# A nanobody against ribosomal protein uS8, swap by swap

The starting design is a nanobody that sits across two loops and the neighbouring strands of uS8, a protein of the bacterial small ribosomal subunit.

Target: MTDPIADMLTRIRNANVVYRETVDVPASRMKRAIAQILKEEGFIRDYELVEDGKQGIIRLHLKYGPNRERVISGLKRISRPGLRVYAGYEELPRVLGGLGIAVLSTSKGIMTEKRARQEHIGGEVLCYVW

Starting nanobody: EVQLVESGGGLVQPGGSLRLSCAASGGTISSFILGWFRQAPGKEREFVAAISWARDKTAYADSVKGRFTISADNSKNTAYLQMNSLKPEDTAVYYCAKLPLFSADDWGQGTLVTVSS

Modelled complex:
Amino acid sequence: MTDPIADMLTRIRNANVVYRETVDVPASRMKRAIAQILKEEGFIRDYELVEDGKQGIIRLHLKYGPNRERVISGLKRISRPGLRVYAGYEELPRVLGGLGIAVLSTSKGIMTEKRARQEHIGGEVLCYVW
Amino acid sequence: EVQLVESGGGLVQPGGSLRLSCAASGGTISSFILGWFRQAPGKEREFVAAISWARDKTAYADSVKGRFTISADNSKNTAYLQMNSLKPEDTAVYYCAKLPLFSADDWGQGTLVTVSS
């Protein structure tokens, strides 16, 4: 059973634990949307697309504080291929009161629960990041 | 490894204020996300507030926004929860914890806050 989002989160977690500067994940449209959200929300410094003769690589530039604090404290896969998880707009999750984010797949694209709430839409809850 | 001990609870009248402390030992308080939680009798433990030094960010449950403030004194390796405009609904045992939490055994003794007239 393959879960590309879980693979991405695991690669980030492993790199973060050992304080790597970058982590590479196989590119896809959904993973790029997730990377963009991580950048916009301040969890990573940046990301770039690297050609590899195939689908490409997303290279994420990880972020740490001056005293080696990990900016990403945790990541959790919520919806899985074998057990999908959905939330209506009135039941959108909050991660640590808003300190973290929930990333959703909605009819209007991949977005945070905060944006989904503003758009009055629900969707599949892909992961939490905090 | 890191140990967190809550203190500062007590009896206070509605509208009053109280400051809780969360003293850390065996580790540096600023190296992780610290959260405050509370549990009223017969209810589930609920999130109150959290602070991330790495992201220079704080967050609060809707029920306490504007009334509670999380802070820390890194020289004393201690975090605080300043609770203002207290209501009877705030009565609970308050806990601080390193996030993320993995089991019920990660909780300390807590500190009791009673808000009653």

Numbering runs sequentially along each chain, without an antibody scheme. The binder's Ile33, in CDR1, touches the target's Ser73, Leu99 and Trp130. CDR2 reaches from the target's Glu41 and Val71 to its Leu96–Leu99 loop, which framework Phe47 also meets. CDR3 rests on the target's Leu96 and Trp130.

Every structure here is computed, and every binding outcome is judged from those models without measurement. Each design makes its swaps on the current lead, the best binder so far.

## CDR1 and CDR2 beside the target's Glu69

Problem: The binder's Ser31, in CDR1, has no stable contact. Is binding preserved, improved or reduced following S31N?

Solution: Preserved, the model predicts, so the lead stands. Asn31 only grazes the target's Asn67 and Glu69, probably too lightly to matter.

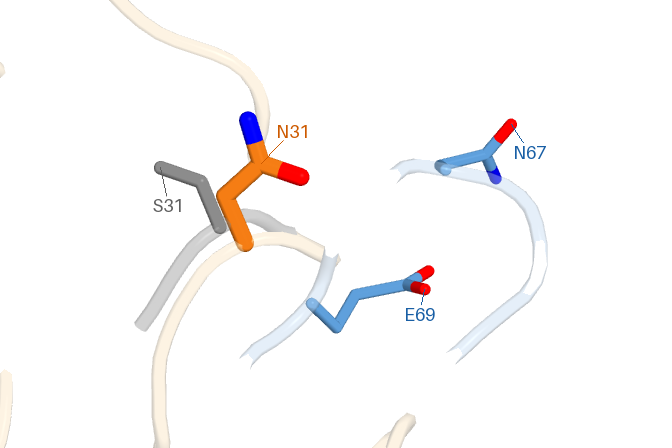
S31N near the target's Asn67 and Glu69, with the old side chain gray, the new one orange and target residues blue. Dashes in these pictures mark polar contacts in a single prediction; the description keeps to bonds found in a majority of the models.

Problem: In CDR2, Ala54 touches the target's Glu69 and Val71, and Ala59 its Gly97 and Leu99. Are A54L and A59P tolerated together?

Solution: No, predicted affinity falls, and both are dropped. The binder shifts: Leu54 reaches the target's Lys63 and Gly65, Pro59 loses Gly97, and the binder's Phe47 leaves Leu96. Rigid proline may distort the fit, though either swap could be responsible.

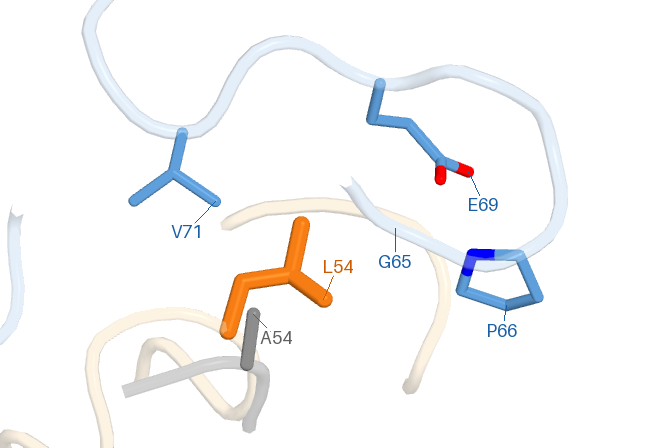
A54L near the target's Gly65, Glu69 and Val71, with the old binder overlaid on the new pose.

Problem: Does A54L alone, enlarging the side chain against the target's Glu69 and Val71, impair binding?

Solution: No, predicted binding is left intact, and the lead stays. Leu54 keeps both partners and adds Gly65. This spot appears to have room, which points to proline, alone or in combination, for the previous loss.

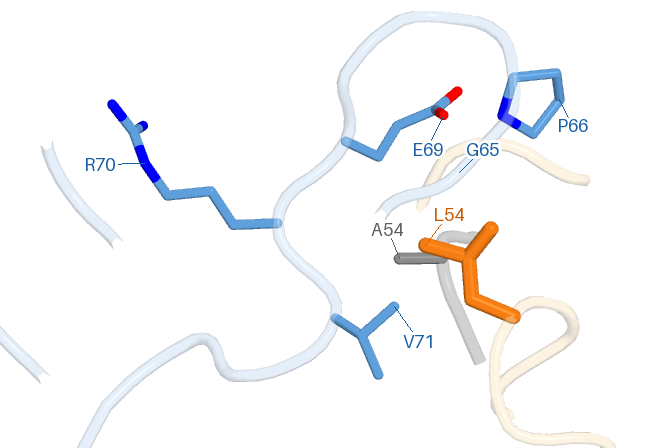
A54L beside the target's Gly65, Glu69 and Val71.

## Around the target's Leu96 loop

Problem: The binder's own Leu99, in CDR3, lies against the target's Leu96. Does L99G weaken or strengthen the association?

Solution: It strengthens it in the model, making a new lead. Gly99 has no lasting contact, but neighbouring Pro100 now touches the target's Ser73 and forms a backbone hydrogen bond with Trp130. Shedding the side chain probably lets CDR3 settle.

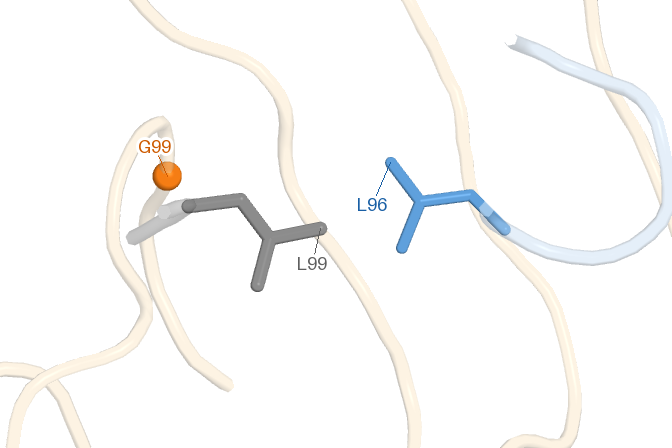
L99G next to the target's Leu96.

Problem: The binder's Ala59 now nestles against the target's Gly97, Gly98 and Leu99. How should A59L compare with the current lead?

Solution: Likely severely impaired, so alanine stays. The model finds no reliable way to dock the binder. Alanine seems to sit so close to this glycine-rich loop that leucine cannot fit.

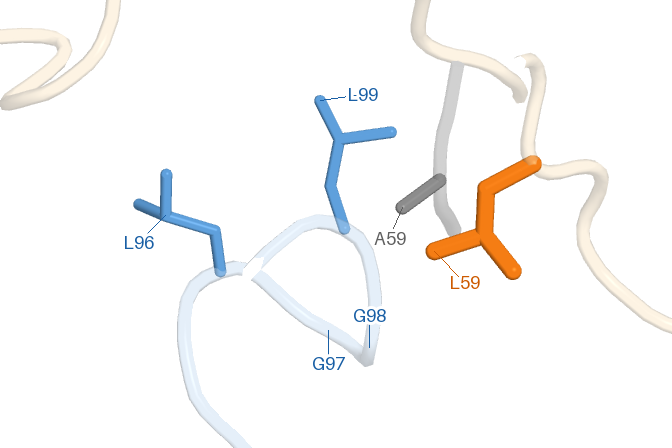
A59L at the target's Leu96, Gly97, Gly98 and Leu99.

Problem: Ser52, in CDR2, touches the target's Leu99. What is the expected outcome of S52G?

Solution: Probably greatly diminished binding, and serine is kept. No convincing binding position emerges. One small contact hardly explains so much; glycine may loosen CDR2 itself.

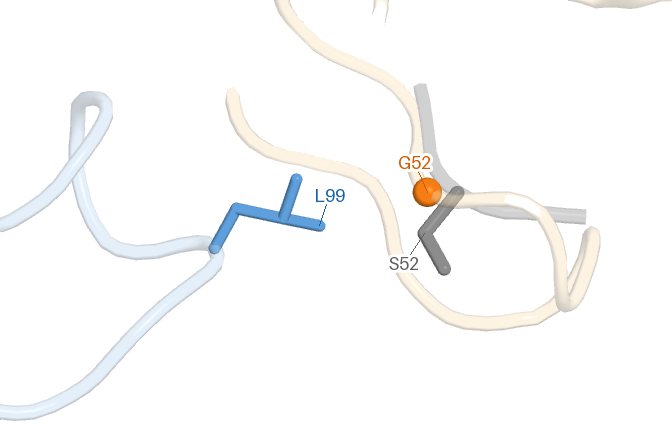
S52G beside the target's Leu99.

Problem: Phe102, in CDR3, leans on the target's Leu96. Is binding preserved, improved or reduced following F102L?

Solution: Improved, by prediction, and this becomes the lead. Leu102 touches both Leu96 and Trp130 of the target, and the binder's Leu101 joins it on Leu96. A smaller, more flexible hydrophobe may suit this patch better than a flat ring.

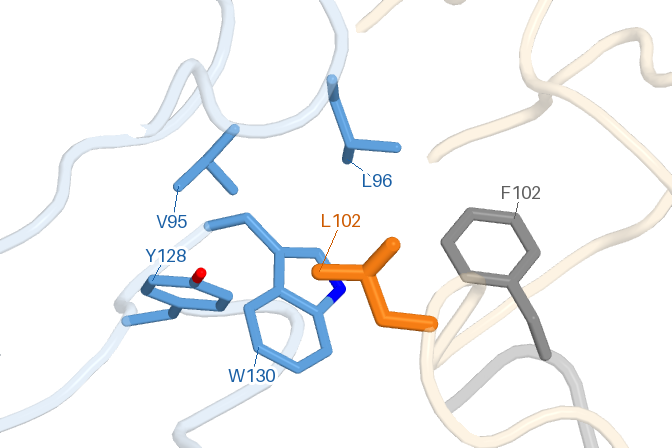
F102L among the target's Val95, Leu96, Tyr128 and Trp130, with the old binder overlaid on the new pose.

Problem: The binder's Ser31 brushes the target's Glu69 and Arg70, while Leu102 spans Leu96 and Trp130. Are S31G and L102F tolerated without loss of affinity?

Solution: No, the model shows a loss, and neither is kept. Gly31 makes no consistent contact, and Phe102 misses Trp130. Undoing the previous gain is the likely cause, though glycine may contribute.

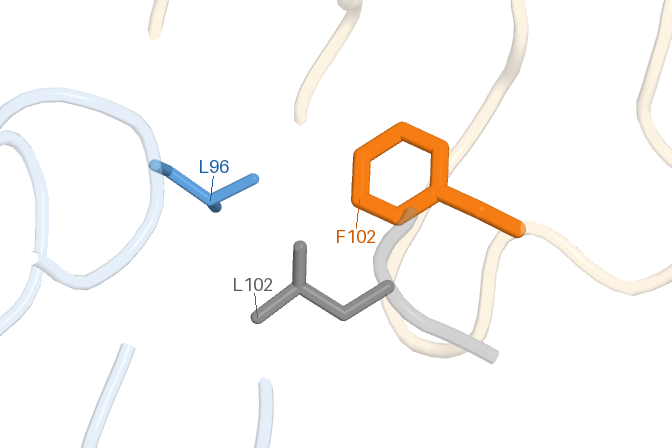
L102F by the target's Leu96, with the old binder overlaid on the new pose.

## CDR3 and CDR1 at the target's strands

Problem: Ser103, in CDR3, only skims the target's Trp130. Does S103Y impair binding?

Solution: No, predicted binding is about the same, and the lead is unchanged. Tyr103 lies against the target's Lys76 and Trp130 and hydrogen-bonds to the Leu75 backbone. These added contacts bring no clear gain.

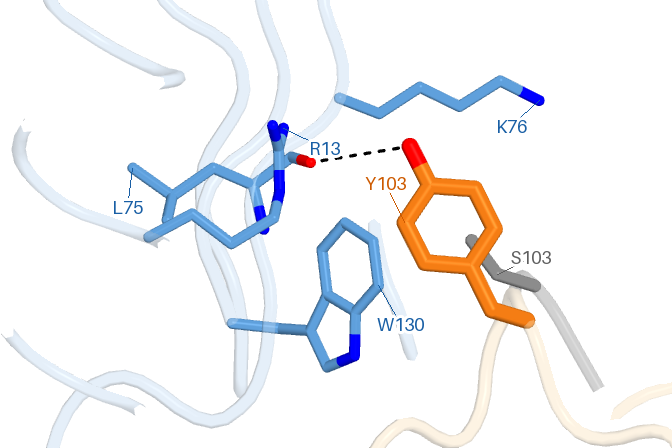
S103Y near the target's Arg13, Leu75, Lys76 and Trp130.

Problem: The binder's Pro100 now lightly touches the target's Ser73 and Trp130. Does P100E weaken or strengthen the association?

Solution: Neither, in the model, so proline remains. Glu100 grazes Trp130 and finds no partner for its charge. The binder's Leu101 gains Trp130 while Leu102 loses both its contacts, perhaps an even trade.

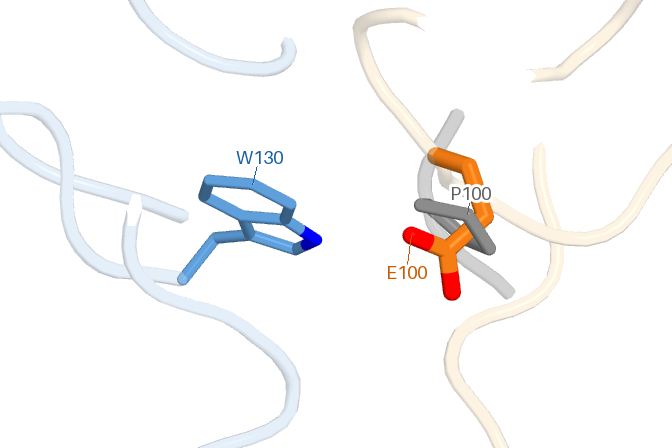
P100E by the target's Trp130, with the old binder overlaid on the new pose.

Problem: Phe32, in CDR1, has no regular target contact, and Ser103 just reaches the target's Trp130. How should F32S with S103Y compare with the current lead?

Solution: Likely improved, and both carry forward. Ser32 meets the target's Ser73. Tyr103 now packs against Val95, Leu96, Tyr128 and Trp130, with hydrogen bonds to Lys76 and the Leu96 backbone. Since S103Y alone was neutral, removing the bulky Phe32 may help tyrosine find this hydrophobic seat, though F32S is never tried alone.

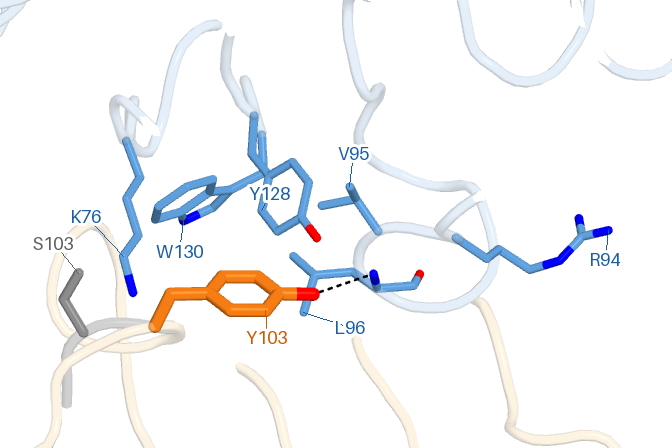
S103Y among the target's Lys76, Val95, Leu96, Tyr128 and Trp130.

Problem: The binder's Ile33 touches the target's Ser73, Leu96 and Trp130, and its backbone hydrogen-bonds to Ser73. What is the expected outcome of I33N?

Solution: Probably diminished binding, so isoleucine stays. Asn33 hydrogen-bonds to Ser73 but gives up the packing. A polar amide seems a poor match for leucine and tryptophan neighbours.

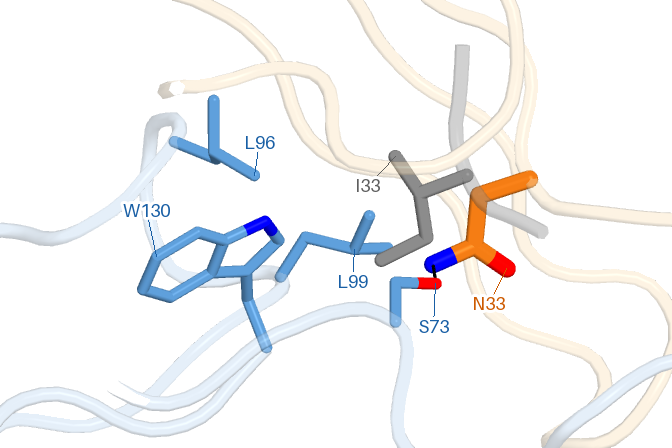
I33N facing the target's Ser73, Leu96, Leu99 and Trp130.

Problem: Ile33 holds those same contacts, while CDR2's Ile51 grazes the target's Leu99. Is binding preserved, improved or reduced following I33M with I51L?

Solution: Reduced, the model predicts, and both are discarded. Met33 trades the target's Leu96 for Leu99 and loses the hydrogen bond to Ser73; Leu51 still only grazes Leu99. Isoleucine's branched shape may matter at position 33, but the swaps are not separated.

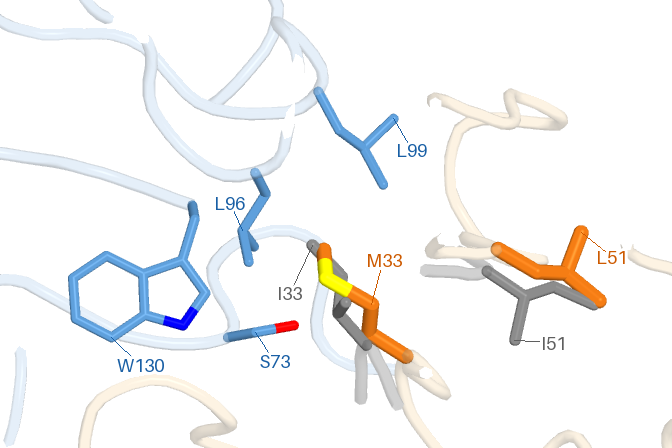
I33M and I51L near the target's Ser73, Leu96, Leu99 and Trp130.

## The CDR2 and CDR3 sides of the interface

Problem: Arg55, in CDR2, touches the target's Phe43 and hydrogen-bonds to the backbones of Glu41 and Leu99. CDR3's Tyr103 fills the patch around Leu96 and Tyr128. Are R55G and Y103G tolerated together?

Solution: No, predicted affinity drops sharply, and the lead stands. Neither glycine holds on to the target, and the binder shifts. Two anchors appear to vanish at once, so their shares of the loss are unknown.

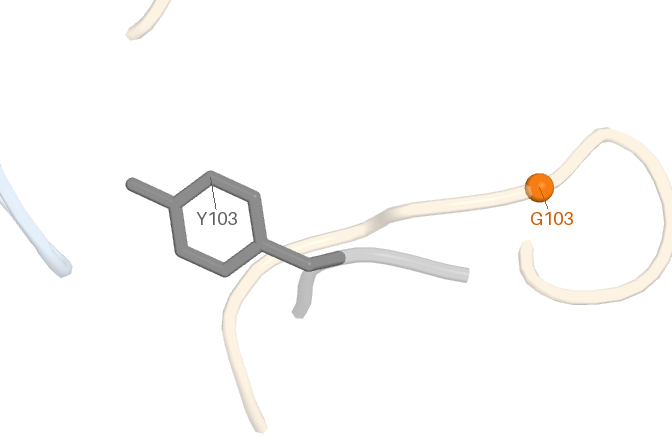
Y103G with the old binder overlaid on the new pose and no target residue close enough to draw.

Problem: The backbone of the binder's Gly99 now hydrogen-bonds to the target's Trp130. Does G99F impair binding?

Solution: Yes, modelled binding is impaired, so glycine stays. Phe99 loses that bond and merely brushes Ser73 and Trp130. As with the original leucine, bulk here probably keeps CDR3 from lying close.

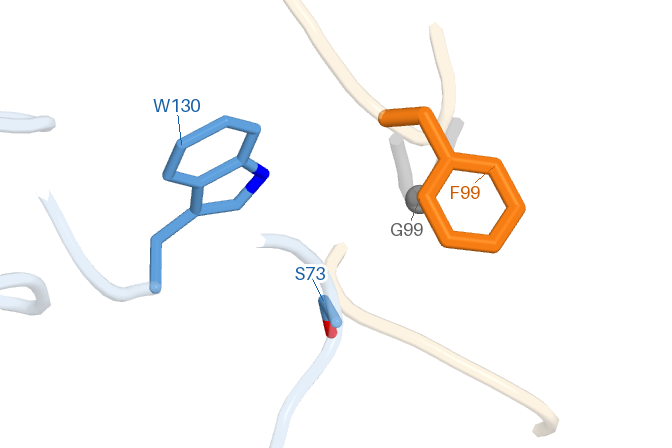
G99F near the target's Ser73 and Trp130.

Problem: In CDR2, Ala50 skims the target's Leu99, and Ala59 touches its Gly97 and Leu99. Does A50M with A59V weaken or strengthen the association?

Solution: It weakens it greatly in the model, and both alanines remain. Met50 reaches the target's Leu96 and Val59 adds Gly98, but the binder's Phe47 loses Leu96. Crowding is plausible and fits the A59L result, although either swap could be responsible.

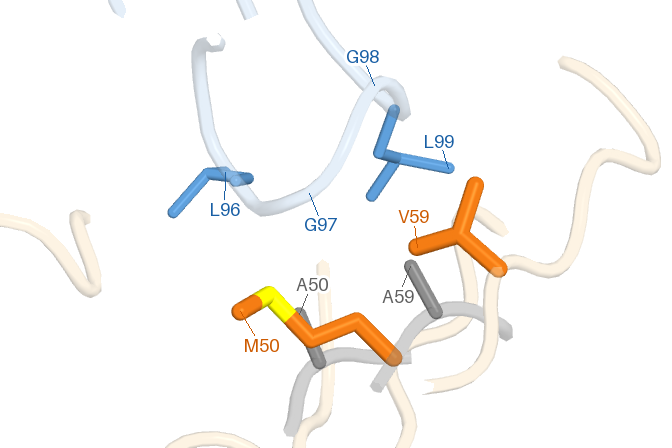
A59V and A50M along the target's Leu96, Gly97, Gly98 and Leu99.

Problem: The binder's Pro100 still makes only glancing contact with the target's Ser73 and Trp130. How should P100E compare with a lead that now carries Ser32 and Tyr103?

Solution: Likely improved, and it is kept. Glu100 forms a salt bridge with the target's Arg13, packs against Gly74 and hydrogen-bonds to the Leu75 backbone. Its own backbone pairs with that of Ser73. This swap was neutral earlier, so Ser32 and Tyr103 probably position the loop where the acid can reach a partner.

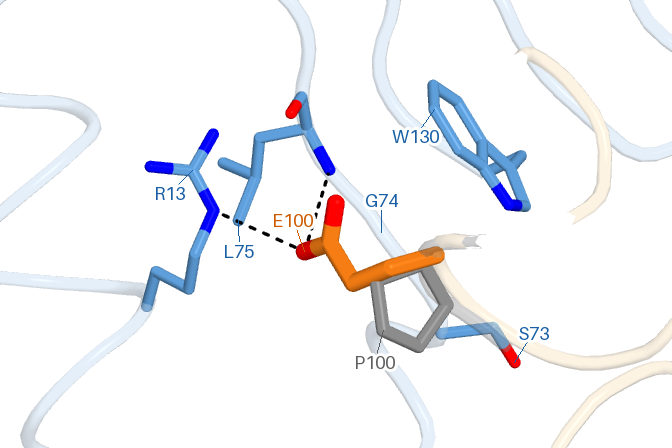
P100E among the target's Arg13, Ser73, Gly74, Leu75 and Trp130.

## What uS8 wants from a binder

The best design carries F32S, L99G, P100E, F102L and S103Y. It has a confidently modelled interface and is predicted to bind far better than the start.

Final nanobody: EVQLVESGGGLVQPGGSLRLSCAASGGTISSSILGWFRQAPGKEREFVAAISWARDKTAYADSVKGRFTISADNSKNTAYLQMNSLKPEDTAVYYCAKGELLYADDWGQGTLVTVSS

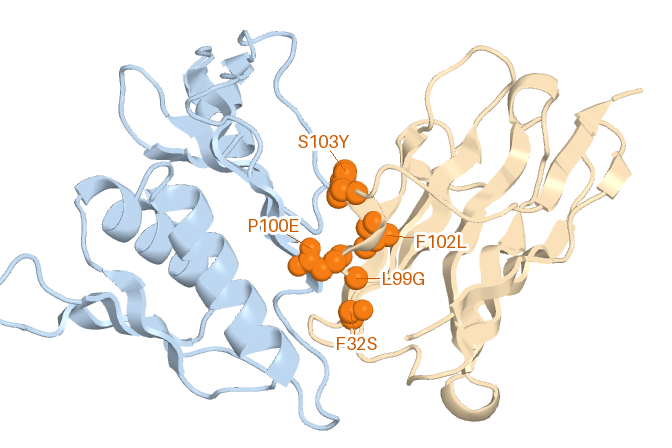
The final complex, with the target pale blue, the binder pale orange and the changed side chains as orange spheres.

The predictions favor hydrophobic cover for the target's Leu96 and Trp130. The binder's Ile33, Leu102 and Tyr103 touch both, while framework Phe37 and Phe47 add to the packing on Leu96. Around this patch they favor polar anchors: Arg55 against the target's Glu41 and Leu99 backbones, and Glu100 against its Arg13. Tyr103 helps only when paired with the small Ser32, and Glu100 only once both are present.

Elsewhere the models favor small residues on the binder: glycine at 99, serine at 52, and alanine at 59 against the target's glycine-rich loop. Position 31 accepts asparagine and position 54 leucine, without gain. They advise against bulk at 59 or 99, glycine at 52, asparagine at 33, phenylalanine at 102, and stripping Arg55 and Tyr103 together.